Researcher: The binder covers a mostly helical surface near the C-terminus of the target, a DUF2256 domain-containing protein from Collinsella aerofaciens. It is an antibody Fv, numbered sequentially along each chain.

Target: MIEKRCLYCGKKYLAKTKRSRFCSDRCRVNANREMIVVSKAPNTITVDTIAKSAVIMRGDAAFFDAAAQRGPVKYRKACRDISETVIEKLAEWGL

Starting design: VH: EVKLEESGGGLVQPGGSMKLSCVASRFNISNERMNWVRQSPEKGLEWVAQISDASLNYATHYAESVKGRFTISRDDSKSSVYLQMNNLRAEDTGIYYCTGGPRSNWGQGTLVTVSA VL: DIVMTQAAPSVPVTPGESVSISCRSSKSVKTKLGYDMLYWFLQRPGQSPQLLIYRASNRNSGVPDRFSGSGSGTAFTLRISRVEAEDVGVYYCMQKGPSQNTFGAGTKLELK

In silico complex, binder last:
């Protein structure tokens, strides 16, 4: 079992193989669904690039959310602001 | 530490026009979706308008009650958001707040009174 | 458009009591990525609204742990345990959408 971070939700999980990318079938299905949704976005970004960016940004949101709750006290506000900024931007994009 | 400060409110007759301003300090609004929200005793808090950042090409959205009469705009170089209000009606009376950011920062509000 | 409903316009309470305030939405407030974009605000007399709970269940910085949010999708609850005098005011729920935000009508918490 190998500790990895889910490409969709950003949470740590125990993977059976090194090539595992998602903590659950729900996260895998959601990542694939986002590539379809993102194809309807403005013409400045490719579908694949947008989907990869959304998966990375969700991982960052989860990481900074955890740091805002349980990390060093002096950084909690900044980590919360980063996490919420990412989540709100994803929501504005319809994701 | 973060401040949003609204200004430009006052008394105006029905059918008149008014422009509200909101200036942010210690808060970089350039990547944030910004909003105007108004408050009256009759309706409580009512969302009025929003304007996105560059990532959505500064897209705007309006409450149905103000569509066609109000225009939200921004000037990021001045850390400012504006609300142009035209053809004002009595039901537009209220305290107008500028809001935005991940913590939903609020200003102190500016009073708009529309009365004959 | 999403309609946000707070069924109780006011709730009288004795200090030390626990209370719950309900909020329902006409459509799910959940994003495609699963975030419930539901927010609770308190407006004390003479003050601007202040954020209590973000994304359904997360307390904002400085909010006492006697405040808690719960719910998902279309039904949400704000719980206040051991109500104190400074908790009086109007409580609003709000959803953040891609093209609009919508407030409930508010629930006034009053001391007896």
């Amino acid at each position: 079992m190998i500790e990895k971070r889910c490409l969709y939700c950003g949470k740590k999980y125990l993977a059976k193989t090194k090539r595992s990318r998602f903590c659950s079938d729900r996260c895998r299905v959601n990542a694939n669904r986002e590539m379809i949704v993102v194809s309807k976005a403005p013409n400045t970004i490719t579908v694949d690039t947008i989907a990869k960016s959304a998966v990375i940004m969700r991982g960052d949101a989860a990481f900074f959310d955890a740091a805002a709750q349980r990390g060093p006290v002096k950084y909690r506000k900044a980590c919360r602001d980063i996490s919420e900024t990412v989540i709100e931007k994803l929501a504005e994009w319809g994701l | 530490e973060v401040k949003l400060e609204e200004s430009g409110g006052g008394l105006v007759q029905p059918g008149g026009s008014m422009k509200l301003s909101c200036v942010a300090s210690r808060f970089n609004i350039s990547n944030e979706r910004m909003n105007w929200v108004r408050q009256s005793p009759e309706k409580g808090l009512e969302w009025v308008a929003q304007i996105s950042d560059a990532s959505l090409n500064y897209a705007t959205h309006y409450a149905e009650s103000v569509k066609g009469r109000f225009t939200i705009s921004r000037d990021d170089s001045k850390s400012s958001v504006y609300l142009q209000m035209n053809n004002l009606r009595a039901e537009d009376t209220g305290i107008y707040y500028c809001t935005g950011g991940p913590r939903s920062n609020w200003g102190q509000g500016t009073l708009v009174t529309v009365s004959a | 458009d999403i309609v946000m409903t707070q069924a109780a316009p006011s709730v009288p309470v004795t200090p030390g009591e626990s209370v719950s305030i309900s909020c329902r939405s006409s459509k799910s407030v959940k994003t495609k990525l699963g975030y419930d974009m539901l927010y609770w605000f308190l407006q004390r007399p003479g003050q601007s609204p202040q954020l209590l709970i973000y994304r359904a269940s997360n307390r904002n910085s400085g909010v006492p742990d006697r405040f808690s949010g719960s719910g998902s999708g279309t039904a949400f609850t704000l719980r206040i345990s051991r109500v104190e005098a400074e908790d009086v005011g109007v409580y609003y729920c709000m959803q953040k959408g891609p093209s609009q935000n919508t407030f409930g009508a508010g629930t006034k918490l009053e001391l007896k």

How do they meet?

Modeller: All structures and binding effects here are computed, not measured. The heavy chain faces the target's D81, K89, E92 and W93. Light CDR-L1 lies across I87, L90, A91 and the terminal L95, while light R55 and K96 pair with E84 and E88. Each mutant is compared with the working design, the best so far.

Researcher: What does heavy D53Q with light Y35G do?

Modeller: It is predicted to impair binding severely. Heavy D53 forms a salt bridge with target K89, and light Y35 packs against target I87. The mutant removes the charge and the ring together, and has no reliable pose, so I cannot separate their effects.

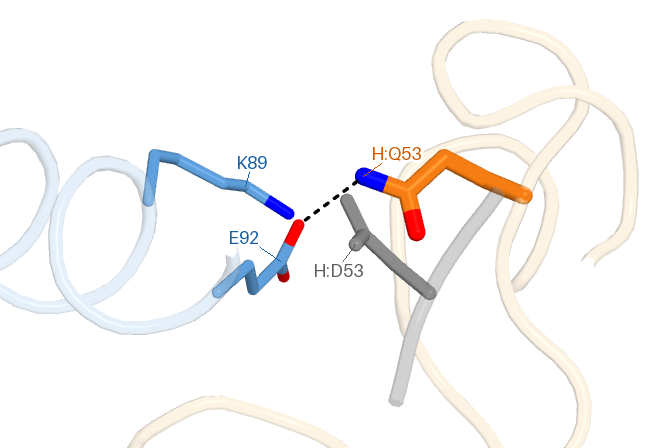
Heavy D53Q beside target K89 and E92, with the old side chain gray, the new one orange and target residues blue. In every panel, a dashed line is a polar contact in that particular model; the text counts only contacts that most of the models share.

Researcher: And heavy D53Q/G101N?

Modeller: Predicted binding is essentially unchanged. Q53 only grazes target K89 and E92, giving up the salt bridge but also the like-charge proximity to E92. N101 makes no lasting contact. Heavy S55 lets go of target W93, while light K96 gains a salt bridge to E92. D53Q is tolerable here, which points suspicion toward Y35G in the previous mutant.

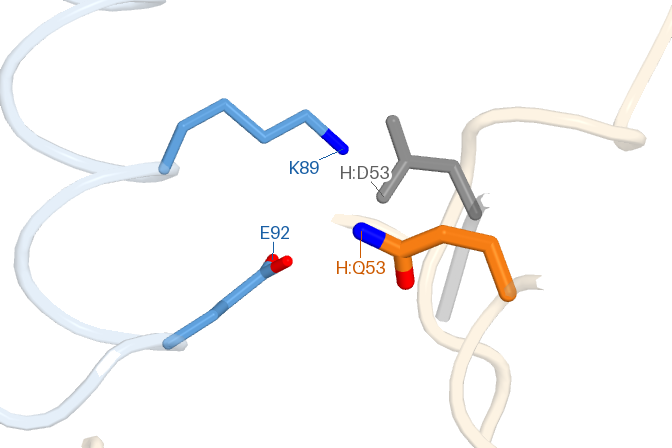
Heavy D53Q with target K89 and E92.

Researcher: What about light L33V/Y39H?

Modeller: The complex is predicted to be about as stable. The shorter valine loses target L90 but keeps R58 and L95, including the backbone hydrogen bond to L95. H39 loses a marginal touch on target E88. New contacts, including a salt bridge from heavy R33 to E88, may compensate.

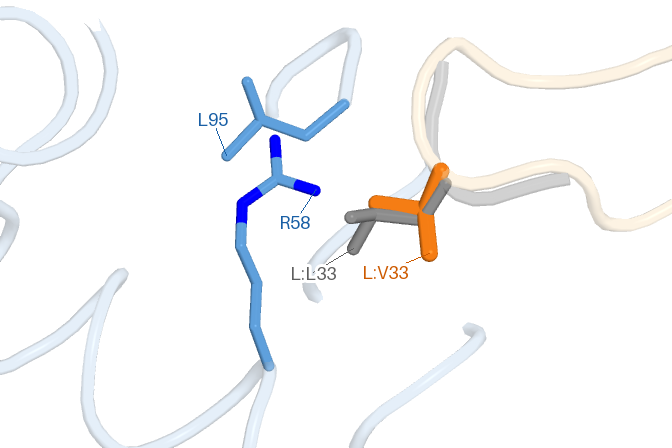
Light L33V with target R58 and L95, the old binder overlaid on the new pose.

Researcher: How does light Y35Q fare?

Modeller: It has little predicted effect on binding. Glutamine packs against target I87 as tyrosine does, although light L33 loses its backbone hydrogen bond to L95. An aromatic ring seems unnecessary for covering I87.

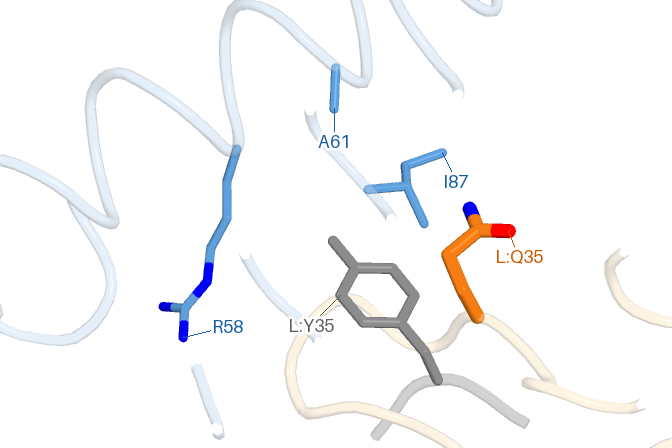
Light Y35Q with target R58, A61 and I87.

Researcher: Heavy S104M with light Q100S?

Modeller: No real change in binding is predicted. Neither CDR3 position holds a steady contact with the target before or after substitution.

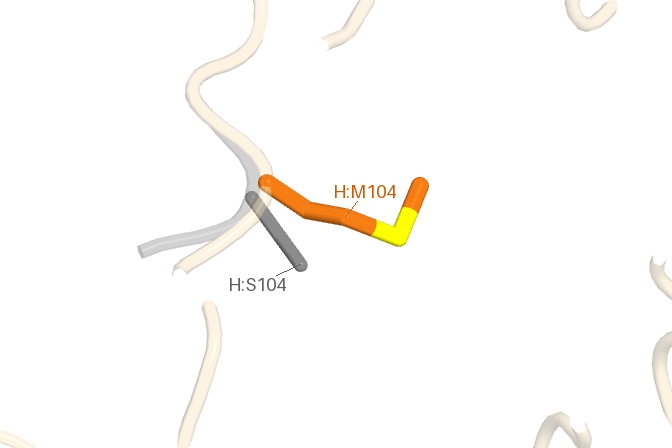
Heavy S104M, the old binder overlaid on the new pose, with no target residue near enough to draw.

Researcher: What happens with light Y39N?

Modeller: Predicted stability stays level. The tyrosine only brushes target E88, so asparagine has little to lose there. Light R55 also stops packing against target E84, at no evident cost.

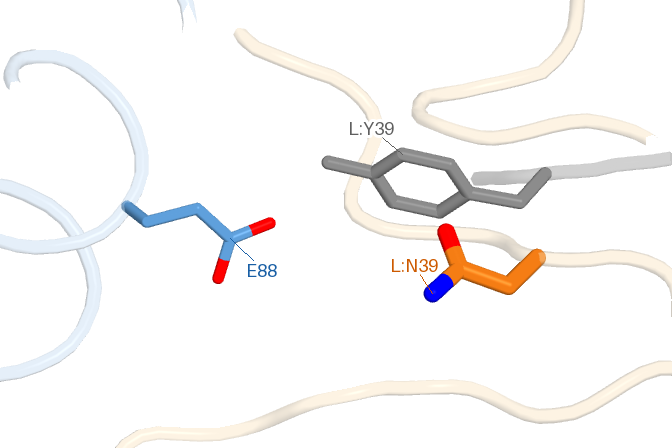
Light Y39N with target E88.

Researcher: And heavy R103K?

Modeller: This is predicted to leave binding much as it is. Lysine keeps the positive charge and the salt bridge to target D81, so either basic side chain can make that pairing.

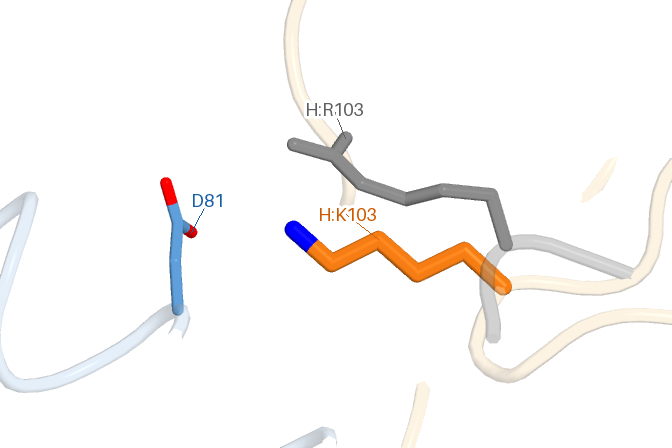
Heavy R103K with target D81, the old binder overlaid on the new pose.

Researcher: What does heavy L56D do?

Modeller: It is predicted neither to stabilize nor to destabilize the complex. Leucine packs against target E92 and W93, whereas aspartate forms a salt bridge with target R21. The exchange of packing for charge pairing appears roughly even.

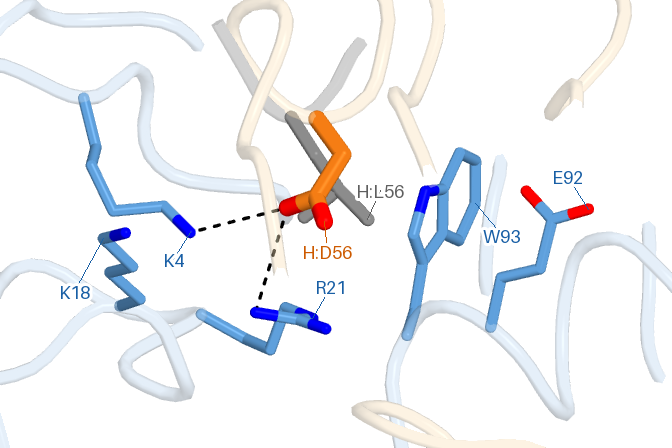
Heavy L56D with target K4, K18, R21, E92 and W93, the old binder overlaid on the new pose.

Researcher: How about heavy P102Q with light Y35F?

Modeller: Binding is predicted to stay about the same. Where proline scarcely reaches the target, Q102 packs against E84 and T85 and hydrogen-bonds to T85 and the D81 backbone. F35 keeps target I87 and adds D65, but light L33 loses its backbone bond to L95. The added contacts bring no net gain, so we keep the starting design.

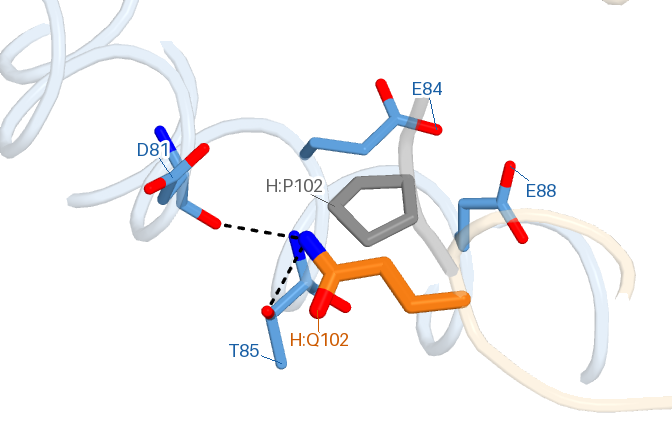
Heavy P102Q with target D81, E84, T85 and E88.

Researcher: And light Y35G/K96R?

Modeller: That is predicted to destabilize the complex. No dependable pose emerges, so I cannot tell whether arginine keeps lysine's salt bridge and packing with target E88. Both mutants containing Y35G do poorly, while glutamine and phenylalanine are tolerated. I infer that position 35 needs a side chain over target I87, or that glycine loosens the loop, though Y35G never appears alone.

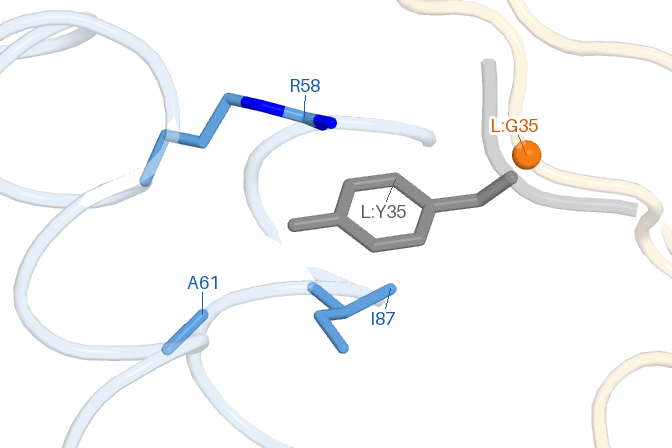
Light Y35G with target R58, A61 and I87, the mutant overlaid on the earlier pose.

Researcher: What about light L33F?

Modeller: It is predicted to improve binding. Phenylalanine keeps leucine's contacts with target R58, L90 and L95, extends to E34 and A54, and adds a backbone hydrogen bond involving R58. Light T31 now packs against L95 and hydrogen-bonds to its backbone. The ring probably fills this pocket more completely than leucine or valine. This becomes the working design.

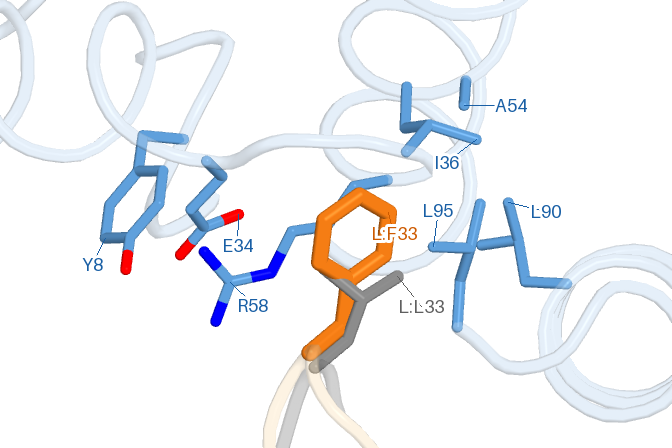
Light L33F with target Y8, E34, I36, A54, R58, L90 and L95.

Researcher: On that background, heavy P102L with light K32L?

Modeller: Predicted binding hardly moves. Heavy L102 adds target D81 to proline's contact with E84, and light L32 adds target V37 to lysine's contact with L95. Light T31 loses its hydrogen bond to L95, perhaps offsetting the packing. Neither substitution is kept.

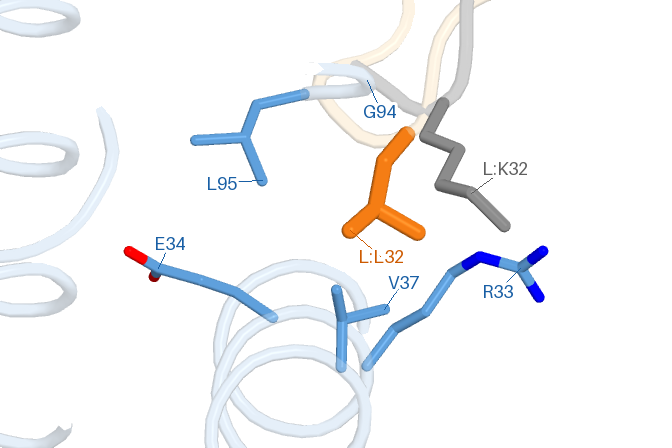
Light K32L with target R33, E34, V37, G94 and L95.

Researcher: And heavy R103Y with light K32L?

Modeller: This pair is predicted to stabilize the complex. Light L32 again lies against target V37 and L95, nonpolar neighbors that suit leucine, and here forms a backbone hydrogen bond with L95. Heavy Y103 gives up the D81 salt bridge and finds no steady partner. Heavy S55 and S104 gain hydrogen bonds to target K89 and K77, heavy N31 loses its bond to K89, and heavy E32 comes near the like-charged D81. The contacts don't establish which substitution is responsible. Both enter the working design.

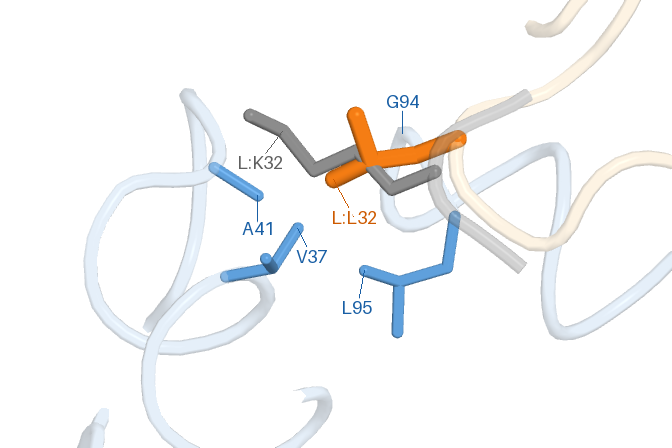
Light K32L with target V37, A41, G94 and L95.

Researcher: What does heavy E32Q/Y103G do?

Modeller: The mutant is predicted to improve binding. Q32 removes the negative charge near target D81 and hydrogen-bonds to T85. G103 only skims target R80, replacing a tyrosine with no steady contact. Heavy N31 regains K89 and heavy R33 packs against E92 again, while heavy S104 loses its bonds to K77 and D81. Relief of repulsion is a plausible reason, but removing the bulky ring may also matter. Both substitutions carry forward.

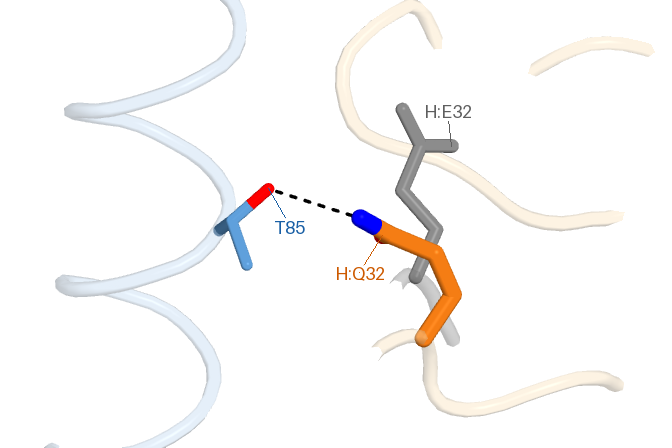
Heavy E32Q with target T85.

Researcher: And light T31I/L32W?

Modeller: It is predicted to destabilize the complex greatly. Isoleucine lacks threonine's hydroxyl, and the hydrogen bond to the target L95 backbone disappears as I31 packs against A91 instead. W32 trades target V37 for R58 while still touching L95. The pose shifts, and light F33 loses A54 and its own backbone bond to L95. The lost hydroxyl, the added bulk or both may upset the loop's fit.

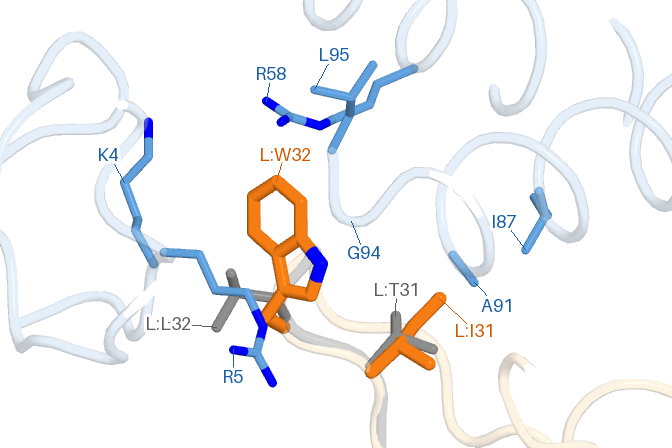
Light T31I/L32W with target K4, R5, R58, I87, A91, G94 and L95, the old binder overlaid on the new pose.

Researcher: Which design is best overall?

Modeller: The working design, carrying heavy E32Q/R103G and light K32L/L33F relative to the start. It is predicted to bind far better than the starting design, with a confidently modelled interface.

Final design: VH: EVKLEESGGGLVQPGGSMKLSCVASRFNISNQRMNWVRQSPEKGLEWVAQISDASLNYATHYAESVKGRFTISRDDSKSSVYLQMNNLRAEDTGIYYCTGGPGSNWGQGTLVTVSA VL: DIVMTQAAPSVPVTPGESVSISCRSSKSVKTLFGYDMLYWFLQRPGQSPQLLIYRASNRNSGVPDRFSGSGSGTAFTLRISRVEAEDVGVYYCMQKGPSQNTFGAGTKLELK

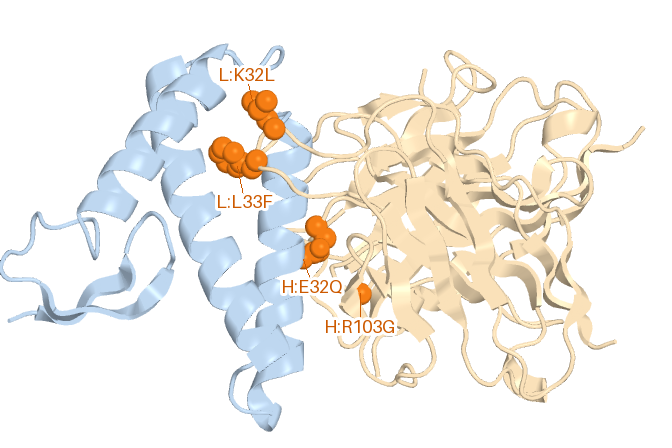
The final complex, target pale blue and binder pale orange, with side chains that differ from the start as orange spheres.

Researcher: So what does this target want from a binder?

Modeller: The predictions favor a close CDR-L1 fit around the target's C-terminus. The clearest gain is phenylalanine at light 33, among target A54, R58, L90 and L95. Beside it, the best design has leucine at light 32 against V37, threonine at light 31 bonding to L95, and a substantial side chain at light 35 over I87.

Along the helix, it pairs light R55 with target D65 and E84, light K96 and heavy R33 with E88, and heavy D53 with K89, although that last pairing appears dispensable. The predictions also favor neutral, polar glutamine at heavy 32 near T85, together with glycine at heavy 103, so a salt bridge to D81 seems unnecessary.

They argue against glycine at light 35, against combining isoleucine and tryptophan at light 31 and 32, and, more tentatively, against an acidic side chain near target D81.